The target was a heme NO-binding domain-containing protein from Myxococcota, possibly just one domain of it: MRHVRGVLFVDYVRMLRSQKSVDWNKHLAPEDLPYLRMHIDPAEWYPMASFERMGNAILATVTRGELFPVQLWGRYSAAQLRAANPMLLAPNNPPETLSRFRVLRQTFFDFDALDVPLLHDDEVHIVVRYYMGTPAEEAAAYQTMGFFEGLLELAGARDVRAMFQDKSWEGDPRTLLVIRWTPPSPR

The starting binder was this nanobody: EVQLVESGGGLVKPGGSLRLSCAASGFTFSERSMFWFRQAPGKEREFVSAILISGIIFYADSVKGRFTISRDNAKNSLYLQMNSLRAEDTAVYYCVTYVRRNGEDVQYWGQGTLVTVSS

Backbone model:
Amino acid sequence: MRHVRGVLFVDYVRMLRSQKSVDWNKHLAPEDLPYLRMHIDPAEWYPMASFERMGNAILATVTRGELFPVQLWGRYSAAQLRAANPMLLAPNNPPETLSRFRVLRQTFFDFDALDVPLLHDDEVHIVVRYYMGTPAEEAAAYQTMGFFEGLLELAGARDVRAMFQDKSWEGDPRTLLVIRWTPPSPR
Amino acid sequence: EVQLVESGGGLVKPGGSLRLSCAASGFTFSERSMFWFRQAPGKEREFVSAILISGIIFYADSVKGRFTISRDNAKNSLYLQMNSLRAEDTAVYYCVTYVRRNGEDVQYWGQGTLVTVSS
């Protein structure tokens, strides 16, 4: 069974709680509903399936299919993750920050959710493996794009440009995110 | 046709305030997330703030605590209250929304309103 760390899970739960007029029985499985009323411990593990259903619910109700707000939410999530995990960020060093994320990703997921097949001084390639085959697959990819854009900017990257080279929701065998940036000035 | 018309820009001293407005037409305003972007001379456009249809609000770190986004759905209007202005806030400010068309996200931009923060 796949799990996600509470530091990520709590953001989705908070987003759902903010929508007081929504009947969550229509969007979530019965086993998900208790999370809306309980304390979410950032250090605990939660079901990835519940996380994915909550993401689908957010897309349907909070953003109503708008992808750019989901990408912005990803940028917000990077700031929150950095605040919760200060050692993730190597100041003014985007490649080291991504290298730390590559090593530490198992503290956020207990499965191979993301892969980084290429990491250079000014470019990274990221394979996305969650939400595959769900209605929110494209949105989750945009949220992931926003997350890495935000993380790179926090680490000092300038002129960040991201694109999907492969898009699984369009029939490609994988989702491949490619990001290029201008490095911080050399010391 | 989607139209976004910004107003309220001008010259202001550091520490001053301005309120930007954006009049929207050609779409159901209450059903779209709305955005402020800005472009300083010689720089790329940058995100300033967003207000989602759900009411959730985002700010760029550089403006957090100084700027306040709001909307009035009855008036089809978006606002940006800018306080404690700094020289680095000098930019053309754009009202933005987007619509998914033919599988692509299409952003619609207003003409912009110039904010100059100078002694």

The site was mostly helical, centred on the target's stretch from Val62 to Tyr76, where hydrophobic side chains lay beside Arg64 and Glu66. Target Met15 and Glu138 also contributed. Numbering is sequential along each chain, with no antibody scheme. All structures and outcomes were computed, so each score reflects predicted binding rather than a measurement. Every mutant was made from and compared with the baseline, the best design up to that point.

Ile53 to Thr, in the binder's CDR2, scored about level with the baseline and was not kept. Isoleucine had rested against target Arg64, whereas threonine only grazed Arg64 and Glu66. Elsewhere, binder Ser54 gained a hydrogen bond to the target's Val62 backbone and binder Phe35 lost target Leu72, changes that may have cancelled out.

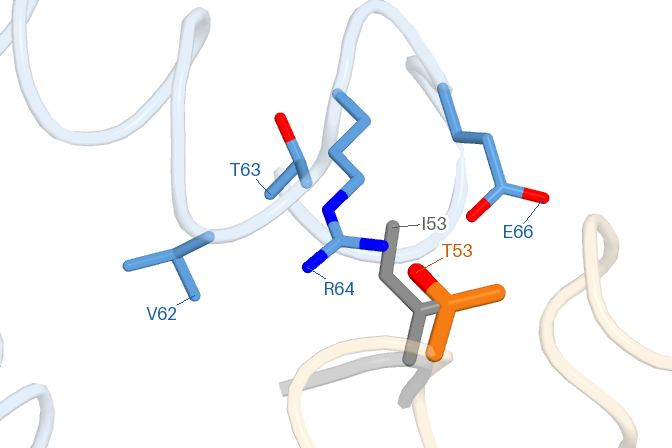
Ile53 to Thr, with the old side chain gray, the new one orange, and target Val62, Thr63, Arg64 and Glu66 blue. In every panel, a dashed line is a polar contact in that particular model; only those that persist from model to model count as bonds in the text.

Leu52 to Phe with Phe58 to Asp, both in CDR2, scored far below the baseline. Leu52 had touched target Pro69, and Phe58 target Trp73 and Tyr76, but the mutant could not be placed reliably. Extra bulk or a charge on a hydrophobic surface could each have been responsible.

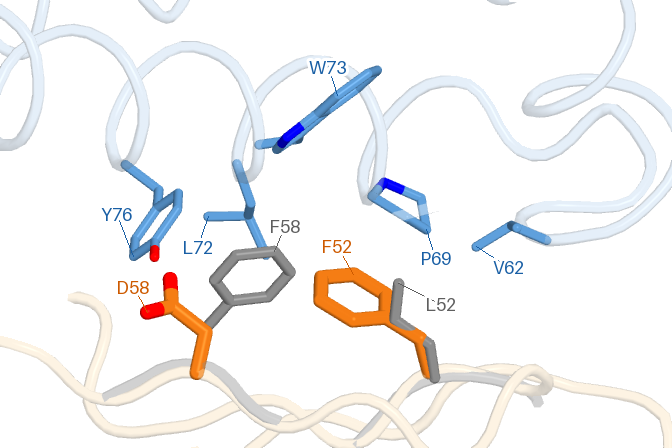
Leu52 to Phe and Phe58 to Asp, overlaid on the earlier pose near target Pro69, Trp73 and Tyr76.

Combining Ser33 to Ile in CDR1 with Asp105 to Ile in CDR3 put the score far below the baseline. No dependable pose emerged. Ser33 had hydrogen-bonded to target Glu66, which an isoleucine side chain cannot do, although replacing Asp105 beside target Leu67 may also have mattered.

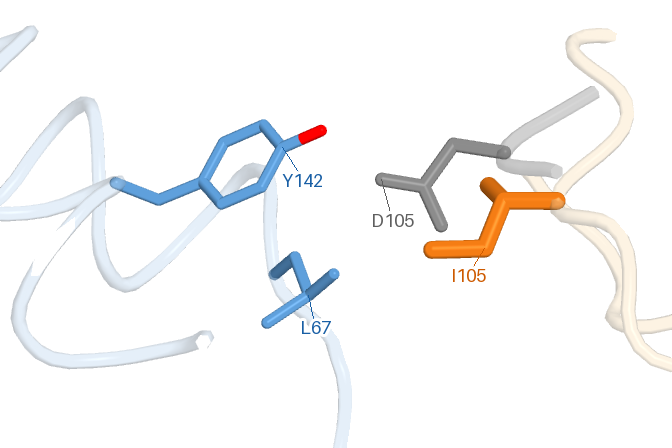
Asp105 to Ile on the earlier pose, with target Leu67 and Tyr142.

Arg100 to Lys, in CDR3, scored below the baseline. Arginine had lain against target Leu67 and formed a salt bridge with Glu138, while the mutant's placement was uncertain. Lysine retained the charge, suggesting that arginine's reach or broad guanidinium group mattered too.

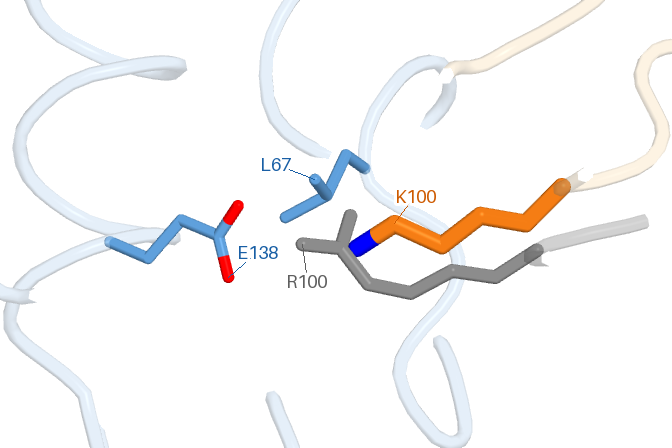
Arg100 to Lys beside target Leu67 and Glu138.

Gln107 to Leu, in CDR3, scored far above the baseline and was carried forward. Glutamine had made no steady contact, whereas leucine met target Phe68, plausibly helping to bury that ring. The pose also shifted: binder Phe37 moved from target Phe68 to Leu72, and binder Leu52 and Ile53 reached target Val62 and Glu66, respectively. Binder Phe35 left target Pro69, and binder Ser33 lost its backbone hydrogen bond to Glu66. The gain may have reflected this whole rearrangement.

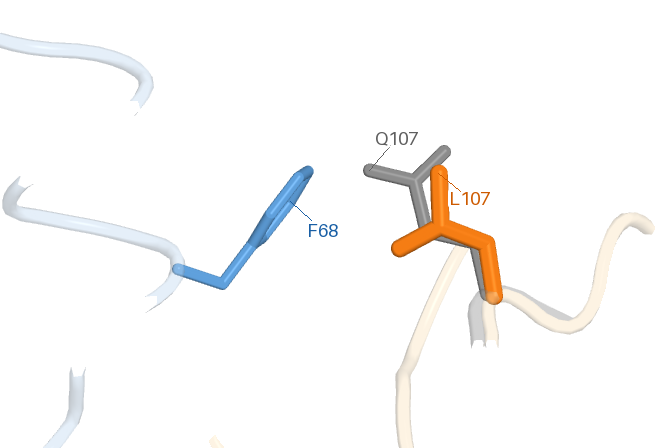
Gln107 to Leu beside target Phe68, with the old binder overlaid on the new pose.

With Ser54 to Lys in CDR2, the score fell far below the baseline. Serine had hydrogen-bonded to the target's Val62 backbone and touched Arg64. The mutant had no trustworthy pose, perhaps because a long, positive side chain fitted poorly next to that arginine.

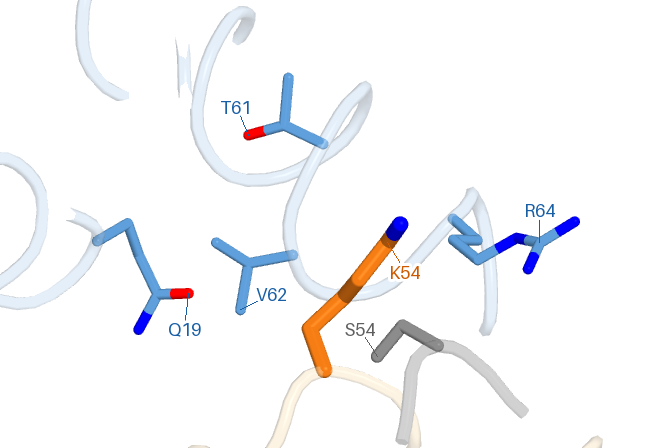
Ser54 to Lys near target Gln19, Thr61, Val62 and Arg64.

Ile56 to Ala, in CDR2, scored above the baseline and took its place. Isoleucine had pressed against target Gln19 and Val62, which alanine scarcely reached, and binder Tyr98 stopped packing against target Glu66. These losses did not explain the gain, though relief of crowding was one possibility.

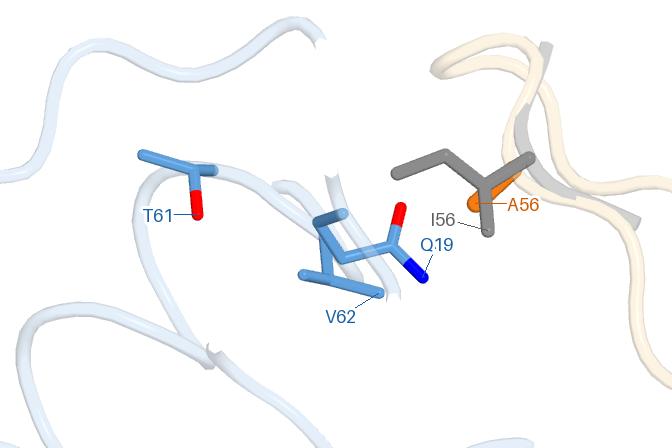
Ile56 to Ala near target Gln19, Thr61 and Val62.

Phe29 to Leu in CDR1, together with Ile53 to Thr, scored above the baseline, and both replacements were kept. Position 29 had no steady target contact before or after. At 53, packing against target Glu66 gave way to a hydrogen bond with it. Threonine alone had been neutral in the starting design, so neither replacement could be credited separately.

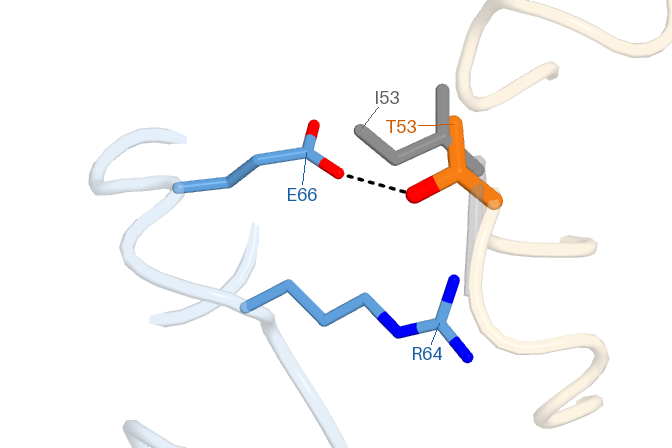
Ile53 to Thr beside target Arg64 and Glu66.

Tyr98 to Arg, in CDR3, came in far below the baseline. Tyrosine had hydrogen-bonded to target Glu66 while leaning on Phe68, and the mutant lacked a reliable pose. Arginine might seem a natural partner for glutamate, but it probably could not stand in for the aromatic ring.

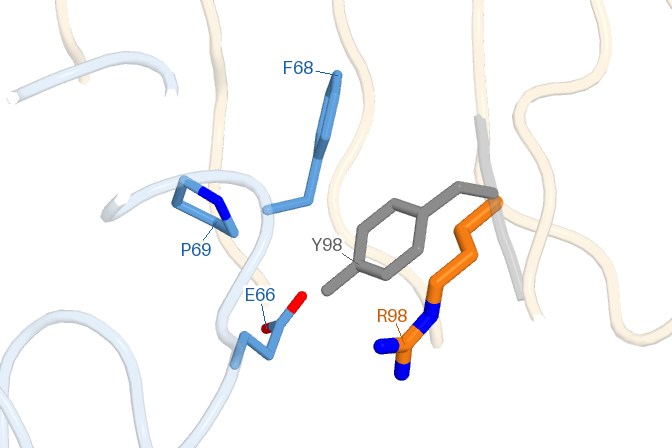
Tyr98 to Arg on the earlier pose, with target Glu66, Phe68 and Pro69.

Leu107 to Pro scored far below the baseline. The contact with target Phe68 disappeared, and proline may also have distorted the CDR3 backbone. Like glutamine, it did not hold that ring, supporting the idea that leucine's hydrophobic contact mattered.

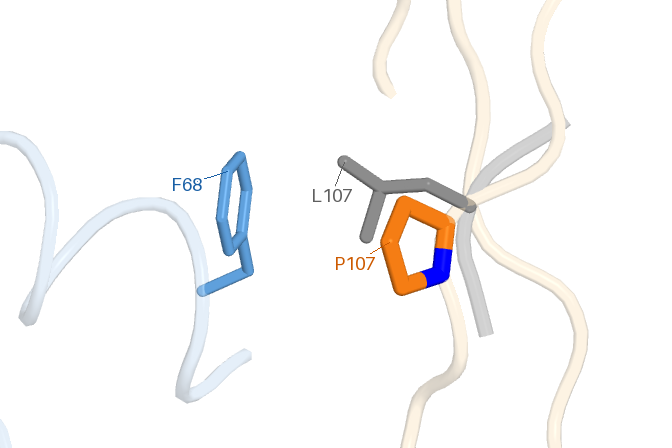
Leu107 to Pro beside target Phe68.

Thr53 to Val left the score about unchanged, and threonine stayed. Valine, similar in shape but without a hydroxyl, lost the hydrogen bond to target Glu66 and only brushed it and Arg64. That bond therefore seemed to contribute little.

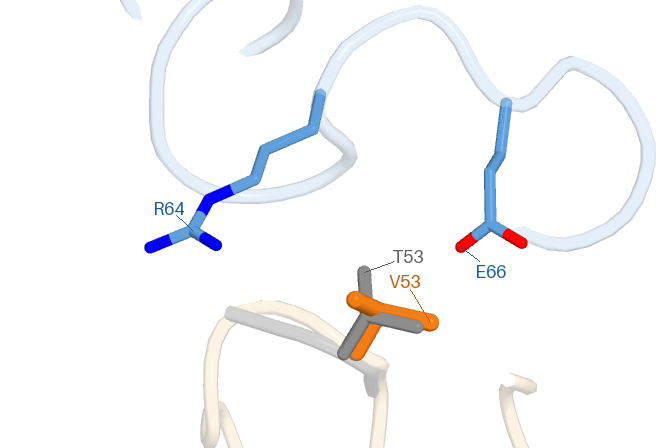
Thr53 to Val beside target Arg64 and Glu66.

Arg100 to Met dropped the score far below the baseline. Arginine had formed a salt bridge with target Glu138 and a hydrogen bond with Tyr142, while the mutant could not be positioned with confidence. Taken with the lysine result, this suggested that both charge and head-group shape counted.

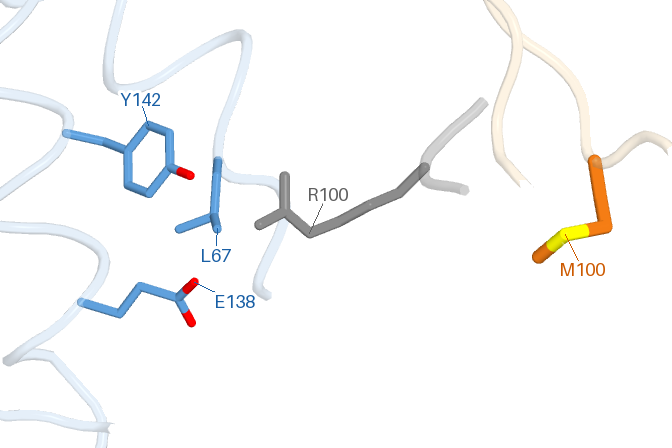
Arg100 to Met on the earlier pose, with target Leu67, Glu138 and Tyr142.

Ala56 to Glu scored far below the baseline. Alanine had only skimmed target Gln19 and Val62, and glutamate left the pose unresolved. Since isoleucine had also trailed alanine, space may have been limited, with a further cost for burying a charge.

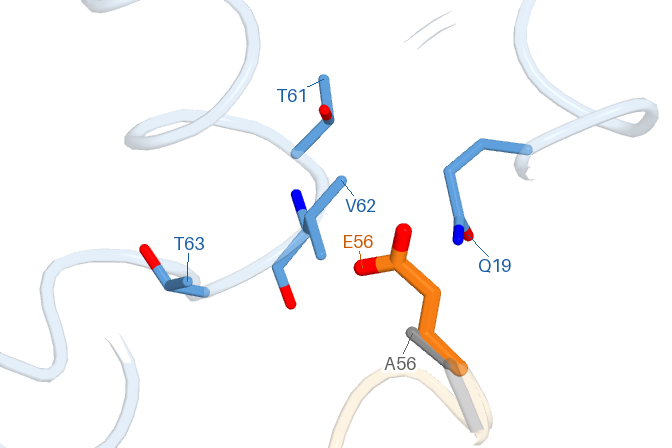
Ala56 to Glu on the earlier pose, with target Gln19, Thr61, Val62 and Thr63.

For Asp105 to Lys, the score was below the baseline. Aspartate had made only glancing contact with target Leu67 and Phe68. Lysine lay against Phe68 and hydrogen-bonded to target Gln71, and binder Tyr98 reached target Pro69. However, binder Arg100 lost its salt bridge to target Glu138, which may have outweighed those additions.

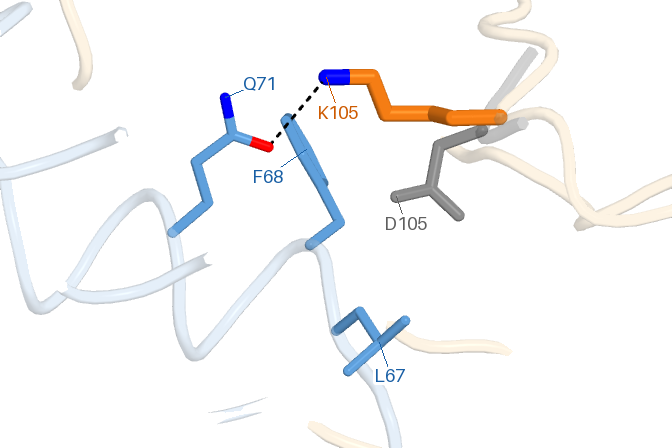
Asp105 to Lys near target Leu67, Phe68 and Gln71.

Thr53 to Trp landed far below the baseline. Tryptophan still hydrogen-bonded to target Glu66 and added packing against it and Arg64, so the contacts did not explain the drop. With isoleucine, threonine and valine all tolerated, excess bulk was a reasonable guess.

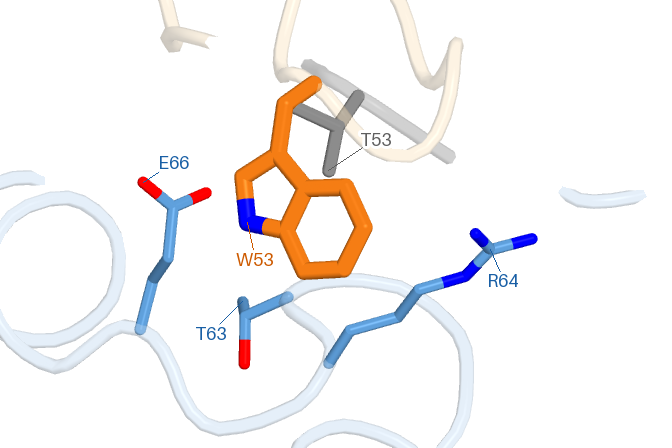
Thr53 to Trp near target Thr63, Arg64 and Glu66.

Val99 to Thr, in CDR3, roughly matched the baseline and was not adopted. Neither residue touched the target steadily, consistent with a similarly shaped replacement making little difference.

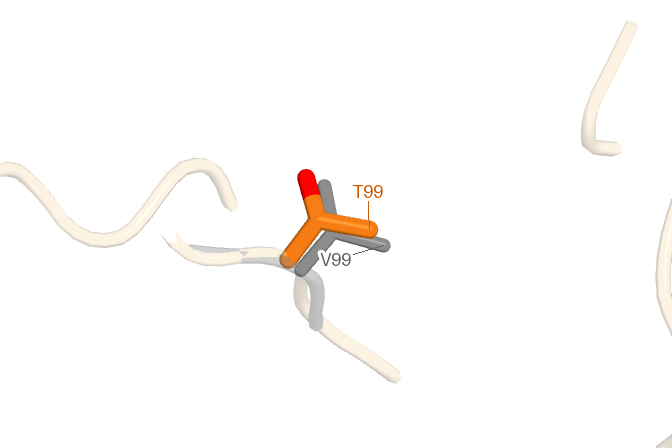
Val99 to Thr, with no target residue close enough to draw.

Ser33 to Gly plus Phe58 to Tyr scored far below the baseline, with no convincing pose. Glycine removed the hydroxyl available to target Glu66, while tyrosine added one to a ring that had sat against target Met15 and Val62. Either could have hurt.

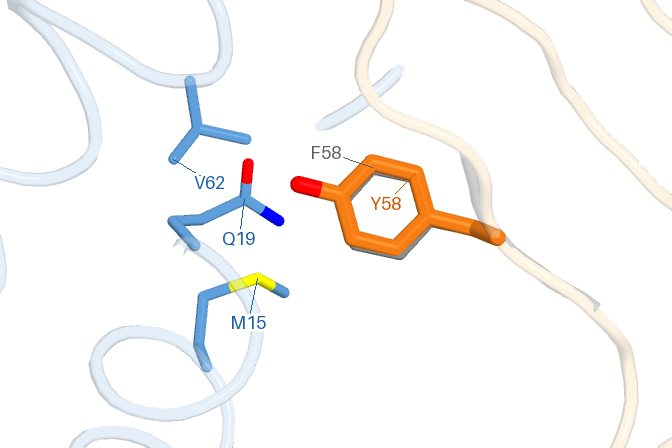
Phe58 to Tyr on the earlier pose, with target Met15, Gln19 and Val62.

Phe35 to Leu in CDR1 with Leu52 to Ile in CDR2 gave a score far below the baseline. Position 35 kept target Phe68 but lost Leu72, and position 52 kept target Pro69 but lost Val62 and Thr63. Both remained hydrophobic, so shape apparently mattered at one or both.

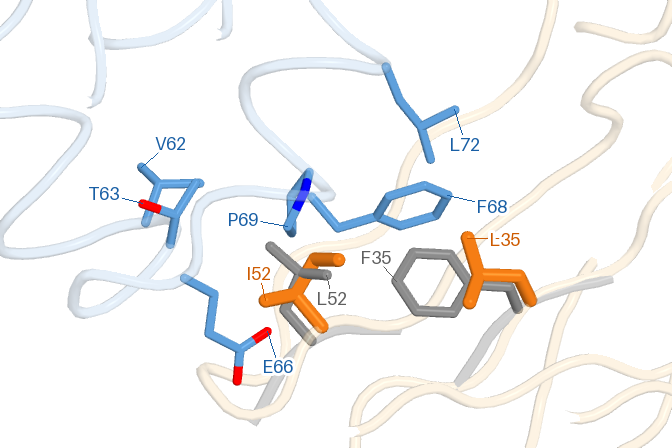
Phe35 to Leu and Leu52 to Ile near target Val62, Thr63, Phe68, Pro69 and Leu72.

The best design overall carried Phe29 to Leu, Ile53 to Thr, Ile56 to Ala and Gln107 to Leu. It scored far above the start, with a confidently predicted interface.

Its sequence was: EVQLVESGGGLVKPGGSLRLSCAASGFTLSERSMFWFRQAPGKEREFVSAILTSGAIFYADSVKGRFTISRDNAKNSLYLQMNSLRAEDTAVYYCVTYVRRNGEDVLYWGQGTLVTVSS

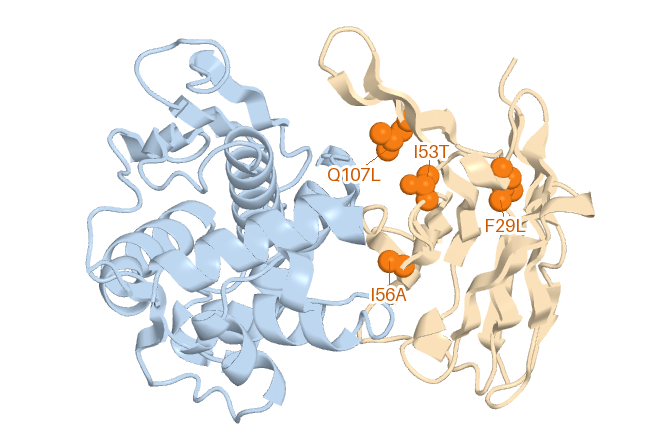
The whole final complex, with the target pale blue, the binder pale orange and the changed side chains as orange spheres.

For this target, the predictions favored closely fitted hydrophobic side chains. Binder Leu107, Tyr98 and Phe35 gathered around target Phe68, and binder Phe35 and Phe37 covered target Leu72. Binder Leu52 and Phe58 shared target Val62. Of these, only leucine at 107 and tyrosine at 98 were supported by single replacements.

Among polar contacts, they favored arginine at binder position 100, facing target Glu138 and Tyr142, and a small hydrogen-bonding residue at 54, facing the target's Val62 backbone. Binder Ser33 and Tyr98 bonded to target Glu66, and the untested framework Asp61 to target Tyr76. Binder position 56 did best with alanine, while 53 accepted modest branched side chains. The predictions argued against a large ring at 53, proline at 107, new charges at 54, 56 or 98, and replacements that cost Arg100 its salt bridge.